# Redesigning a minibinder for a YdhG-like protein

The target was a YdhG-like domain-containing protein from Alphaproteobacteria.

Target sequence: MTGRKTSAEVEAYLDQIPEPQRALLERIRDVVWAEAPDAEEVIAYGIPTFKLSGNLVHYAAFKNHLSFFPGGTAHNEALKDELQGYRIAKGTIQFTLDKPLPDDLVRKIVRLRIAENRELAAARKASKKKG

Starting binder: SSYNENYTEEEKKEIERKRKIYRELLDIMEEYLDKNNIDDDNYYDLRDILDDIDPPSLLILYMFKKYSEEQEKLLKKKDKKLAKRFVKVAKKLN

Modelled complex:
Amino acid sequence: MTGRKTSAEVEAYLDQIPEPQRALLERIRDVVWAEAPDAEEVIAYGIPTFKLSGNLVHYAAFKNHLSFFPGGTAHNEALKDELQGYRIAKGTIQFTLDKPLPDDLVRKIVRLRIAENRELAAARKASKKKG
Amino acid sequence: SSYNENYTEEEKKEIERKRKIYRELLDIMEEYLDKNNIDDDNYYDLRDILDDIDPPSLLILYMFKKYSEEQEKLLKKKDKKLAKRFVKVAKKLN
């Protein structure tokens, strides 16, 4: 836990989120850190973002819901049945206090995203010749 | 348990209008990034999801909005010609 590479800006963001919503975001954080201990946590797009070989996943609290955005699209096909019951829009998962994201679901999404992000980062380096 | 993204026809039209504008803004950022040989993870993320999302989620639209605000500030400091083009396109979002 003490080796987590987060930022003051992420902590400031989380400090604005009331309980029990904050606890749901902290649970996502714990799962992500367990799967990606070398990740860095920053603010990007105004929301908390994990980085590991590029942007890995994002999470946010809004007035009436919470959002988890794992990036990419690999989870849409692989986890379609497990994502039933959540409000999904092209990889963005909305959830509420009544139906939090199970740890196992978050874990599976993060694992898929790590693999996808490594491939995308390599492809971007190969295609960066245009300049 | 059963939520799917449901937009009215008016919401879909407004989302598509904004998606086209964000595409123009990303095209301007591509010129800037290529000209200066800059690697921007946030640009790549948004470029990758722009055409695969129809209609984009409200979170994704928020991410485009925040990115655009940040890049407008960057361009005003770094490339005034591109900044002028960027601002002109961004005004269409209003």

Every structure here, and every gain, loss or tie, is a computational estimate rather than a measurement.

## 1. L58→E and L59→D

Both substitutions put acids in the binder's third helix. L58 had no steady contact, while L59 lay against target F62 and T92.

With the pair in place, the binder was predicted to hold the target far more tightly, and this mutant became the parent. D59 kept the leucine's contacts, reached target F69, and hydrogen-bonded to H65, S67 and Q94. E58 only grazed H65. The binder shifted, losing contacts with target R124. Satisfying those polar side chains with aspartate probably mattered most, though neither substitution was tested alone.

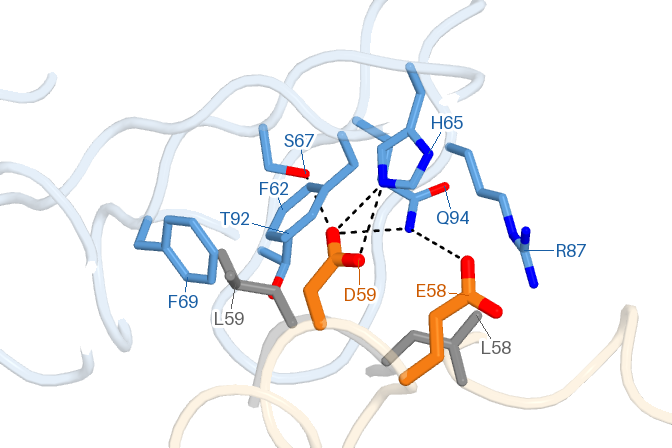
L59→D and L58→E near target F62, H65, S67 and Q94, with old side chains gray, new ones orange and target residues blue. Each close-up shows one of several predicted models, with close polar atoms joined by dashes; the description keeps to bonds found in a majority of the models.

## 2. D52→W

Binder D52, in a loop, formed a salt bridge with target K90.

Tryptophan here was a probable impairment, and the parent stayed. W52 rested against target G72 instead, which apparently did not repay the lost charge pair.

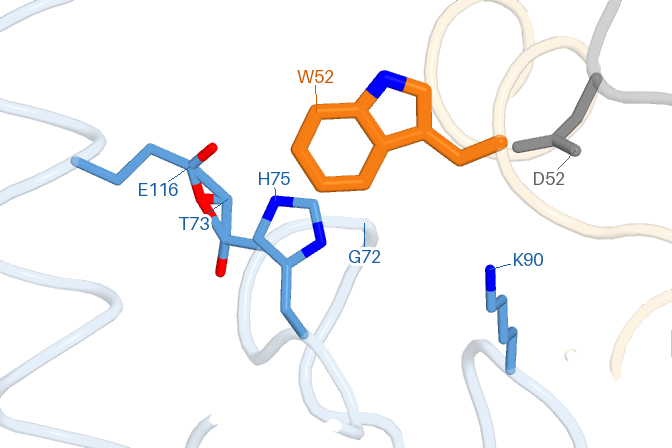
D52→W beside target G72 and K90.

## 3. S2→A and D59→Y

Binder S2 only brushed target I88, whereas D59 hydrogen-bonded to target H65, S67 and Q94.

The computed verdict was a much weaker binder, which was dropped. It could not be placed reliably on the target. Tyrosine may be too bulky for the aspartate's polar niche, although S2 changed too.

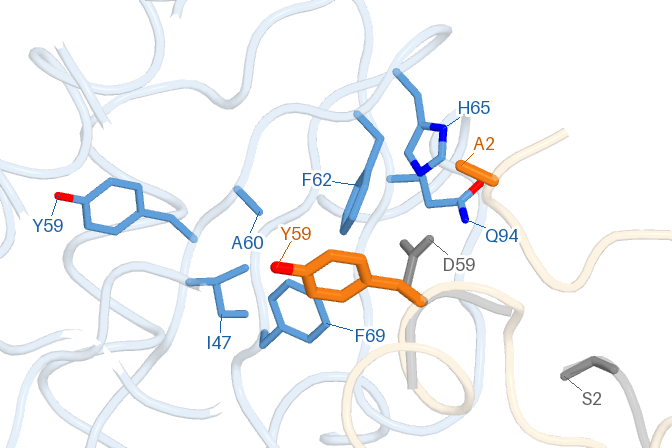
The D59→Y, S2→A mutant laid onto the parent's pose, near target F62, H65, F69 and Q94.

## 4. L46→K and Y67→F

Binder L46, in the second helix, and Y67, in the third, both leaned on target Y45.

This mutant was expected to bind far more loosely and was set aside. No trustworthy pose emerged. A charge beside the target's ring, the missing hydroxyl at 67, or both could have been responsible.

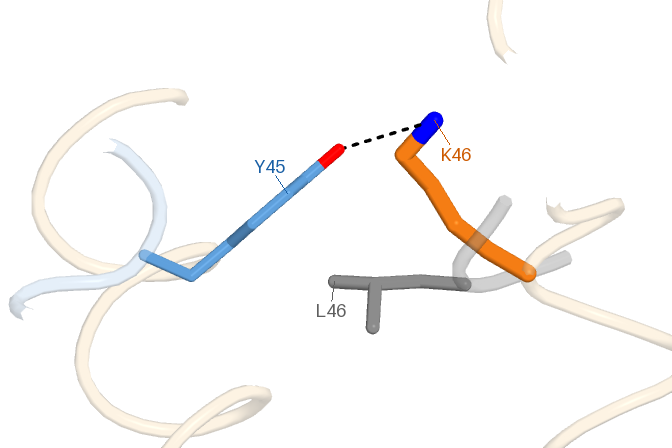
L46→K beside target Y45.

## 5. Y67→H

This time binder Y67, a neighbor of target Y45, was changed alone.

The result was a large predicted impairment, so tyrosine stayed. H67 still met target Y45, but the binder shifted. The smaller, more polar ring may have supported that contact less well.

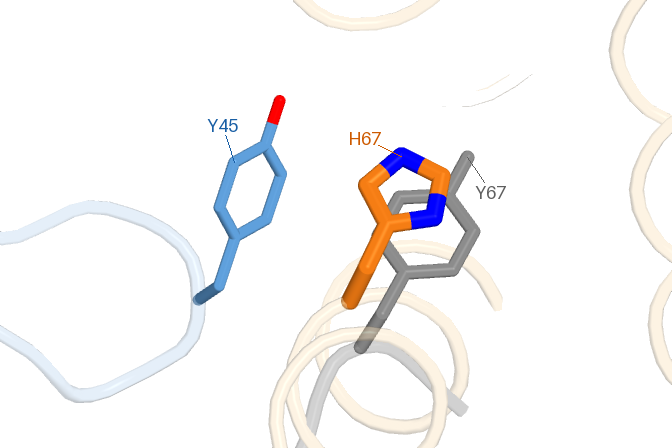
Y67→H beside target Y45.

## 6. Y3→N, D41→Y, D54→E and I60→Y

Binder Y3 touched target H75 and A89, and I60 touched F69. D41 skimmed target Y45, K51, G54 and N55, while D54 skimmed K90.

The modelled verdict was much weaker binding, and the parent stood. N3 kept only target A89, Y41 lay against R124, and E54 changed little. Y60 kept F69, added K90 and G91, and hydrogen-bonded to the G91 backbone. Losses at 3 or 41 may have outweighed those gains.

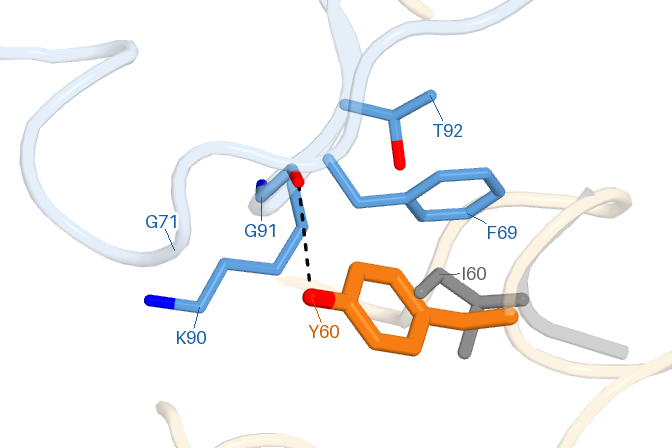
I60→Y near target F69, K90 and G91.

## 7. E58→F and I60→L

Binder E58 lightly touched target H65, and I60 sat against target F69.

With both replaced, predicted binding fell sharply, and neither substitution was kept. F58 found no steady partner, while L60 touched target F69 and G91. These small contact changes do not explain so large a drop.

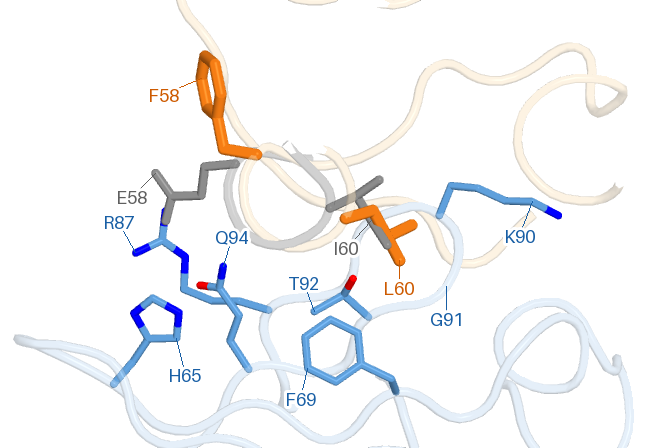
I60→L and E58→F near target H65, F69 and G91.

## 8. D45→E

Binder D45, in the second helix, hydrogen-bonded to target N55.

Glutamate was a probable improvement, giving a new parent. E45 nestled against target Y45, N55 and H58 and hydrogen-bonded to all three. One extra methylene apparently brought the carboxylate within reach of the whole cluster. Binder D39 also formed a salt bridge with target K128, and binder Y44 regained target R124.

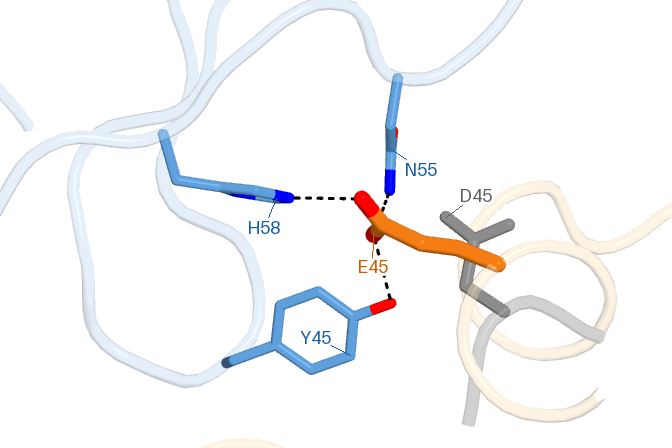
D45→E among target Y45, N55 and H58.

## 9. E45→H

Binder E45 linked target Y45, N55 and H58 through hydrogen bonds.

The computed verdict on histidine was a badly impaired binder, so glutamate remained. H45 touched target Y45 and H58 but hydrogen-bonded only to Y45. A rigid ring probably could not serve these partners as a flexible acid had.

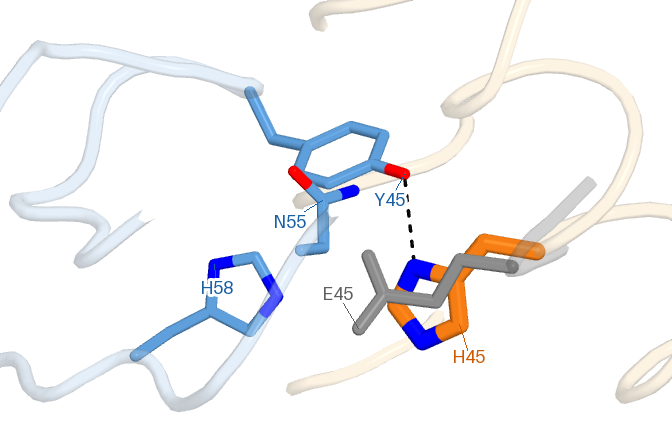
E45→H among target Y45, N55 and H58.

## 10. Y3→S, Y44→D, D48→E and E58→F

In this parent, binder Y3 and D48 had no steady contacts. Y44 rested on target R124, and E58 grazed target H65 and Q94.

Together, the substitutions were predicted to loosen binding, and none was retained. D44 formed a salt bridge with target R124, but E48 approached the like-charged target E116. S3 and F58 made no lasting contact. The blame could not be assigned to any one change.

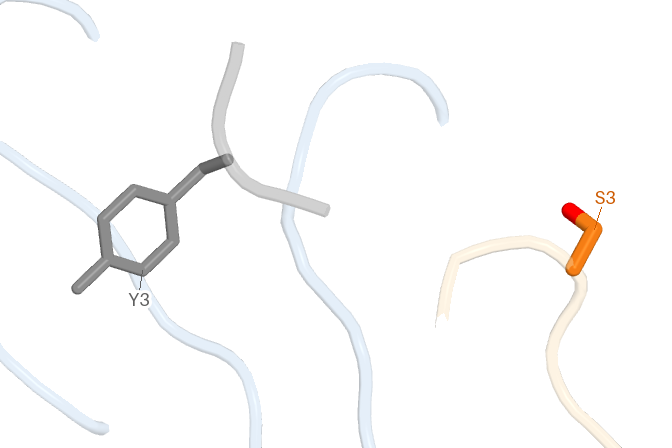
Y3→S, with the old binder laid onto the new pose and no target residue close enough to draw.

## 11. Y44→D, L46→V, S57→N and E58→L

Binder Y44 contacted target R124, L46 contacted Y45, S57 hydrogen-bonded to T92, and E58 skimmed H65 and Q94.

This set was a large predicted impairment and was discarded. D44 again paired with target R124, V46 and N57 kept their predecessors' partners, and L58 had none. Binder I60 lost target G91. Valine's shorter reach and poorer helix propensity may have contributed.

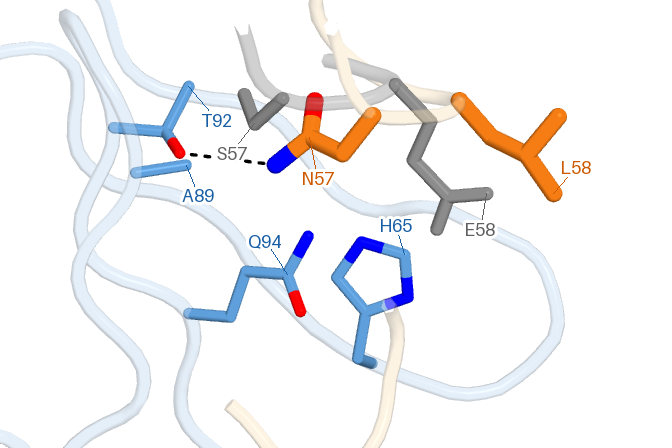
S57→N and E58→L near target H65, T92 and Q94.

## 12. Y44→L, E45→G, L46→F and D48→E

All four sites lay in the binder's second helix. Y44 touched target R124, E45 bonded to target Y45, N55 and H58, L46 touched target Y45, and D48 had no steady partner.

The modelled verdict was far weaker binding, leaving the parent in place. L44, G45 and F46 all lost steady contact, and E48 merely brushed target K90. Binder D41 traded its salt bridge with target K51 for one with R124. Glycine was a likely culprit, since it removes the carboxylate and destabilizes helices.

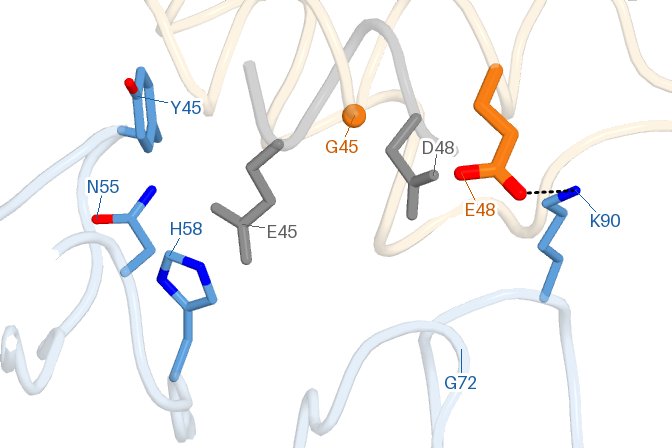
E45→G and D48→E near target Y45, N55, H58 and K90.

## 13. L46→Y and K66→S

Binder L46 and K66 both pressed against target Y45.

Once they were replaced, expected binding dropped steeply, and the mutant was rejected. Both new residues still touched target Y45, and S66 hydrogen-bonded to its backbone. However, binder D41 again swapped target K51 for R124, and binder I60 lost target G91. Resizing the side chains around Y45 may have disturbed the wider fit.

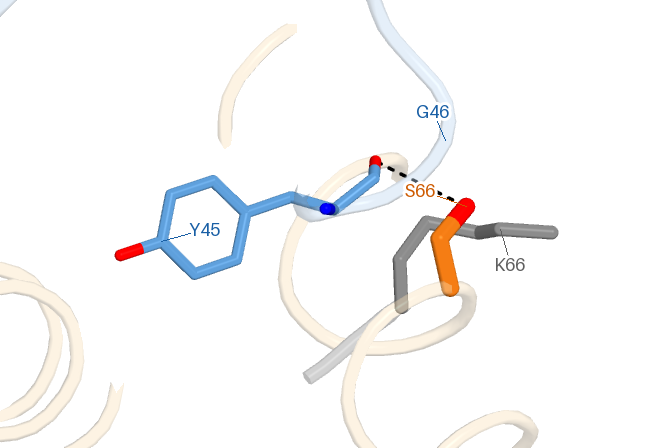
K66→S beside target Y45 and G46.

## 14. S1→A, D41→F, Y44→F and Y67→N

Binder S1 had no steady contact. D41 formed a salt bridge with target K51 and touched G54, Y44 met R124, and Y67 met Y45.

The combination was a severe predicted impairment and went no further. F41 lay against target G54 and L120, giving up the salt bridge. F44 and N67 kept the old partners, A1 grazed target G85, and binder E45 stopped packing against target H58. Losing the charge at 41 or the ring at 67 could each have hurt.

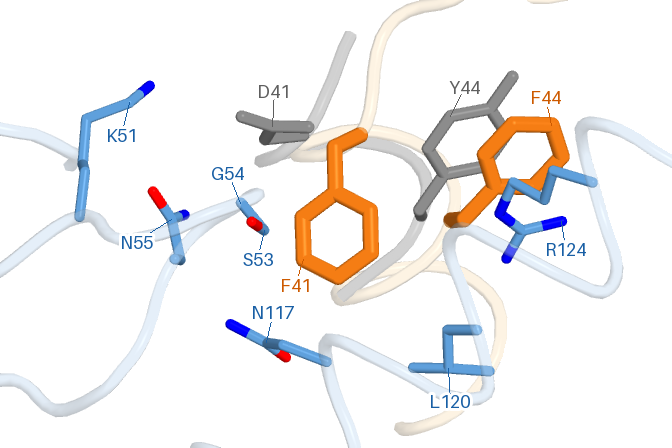
D41→F and Y44→F near target K51, G54, L120 and R124.

## 15. D48→E

Binder D48 had no steady contact with the target.

The computed verdict was an equivalent binder, and the parent was kept. E48 came near target E116, and binder Y44 lost target R124, neither at evident cost. This suggested that the losses in mutants 10 and 12 came mainly from their other substitutions.

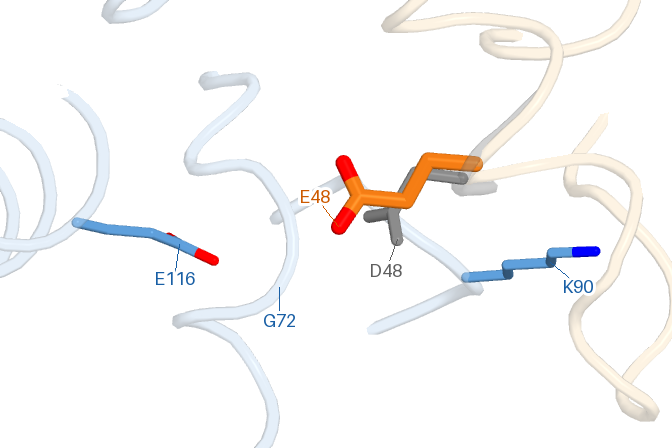
D48→E near target K90 and E116.

## 16. Y43→P, D54→E, I60→W and S68→V

Binder I60 sat against target F69, G91 and T92, while Y43, D54 and S68 had no steady contacts.

With these substitutions, the binder was predicted to grip more tightly and became the parent. W60 spanned target Y45 and F69, hydrogen-bonding to T92 and the backbones of K90 and G91. The other three stayed clear of the target. Binder D41 gained a hydrogen bond to the target N55 backbone, while contacts with target R124 and K128 disappeared. Tryptophan's broad ring and hydrogen-bonding ability plausibly drove the gain, but it was never tested alone.

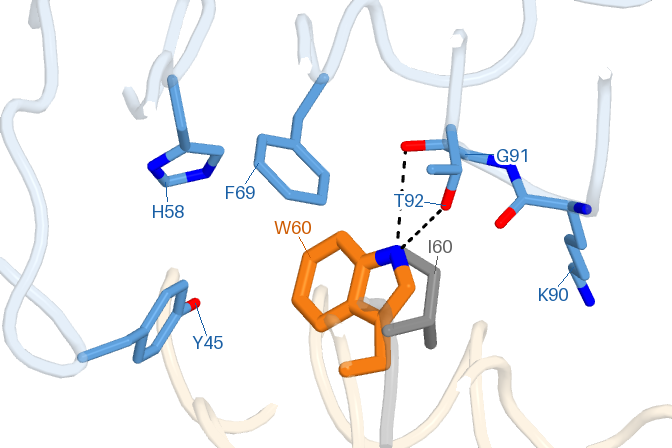
I60→W among target Y45, F69, K90, G91 and T92.

## What this target wants

Mutant 16 was the best design overall, predicted to bind far better than the start, with a confidently modelled interface. It carried Y43→P, D45→E, D54→E, L58→E, L59→D, I60→W and S68→V.

Final binder: SSYNENYTEEEKKEIERKRKIYRELLDIMEEYLDKNNIDDDNPYELRDILDDIEPPSEDWLYMFKKYVEEQEKLLKKKDKKLAKRFVKVAKKLN

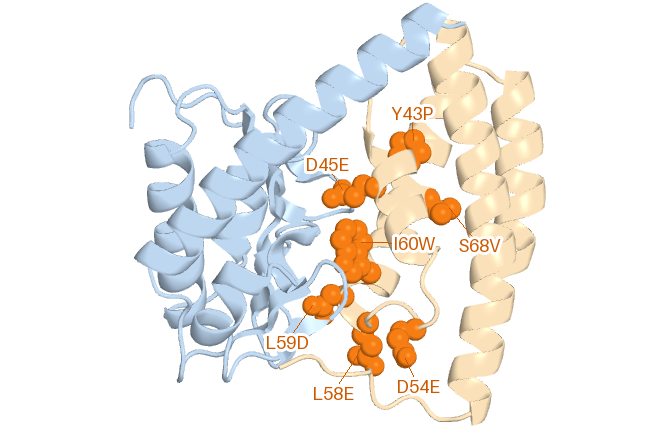
The final complex, with the target pale blue, the binder pale orange and side chains that differ from the start as orange spheres.

The predictions favor well-placed acids on the binder: glutamate at 45 for target Y45, N55 and H58, and aspartate at 52 for target K90. With less direct evidence, they favor aspartate at 59 for target H65, S67 and Q94, and at 41 for target K51.

They also favor enclosing target Y45 with binder L46, M63, K66 and Y67, plus tryptophan at 60 reaching across to target F69. Binder 48 tolerated either acid, and contact with target R124 appeared dispensable.

The clearest things to avoid are histidine at binder 45 or 67 and tryptophan at 52. Every mutant that replaced L46 or put a hydrophobic residue in place of E58 was also predicted to bind worse, though always alongside other substitutions.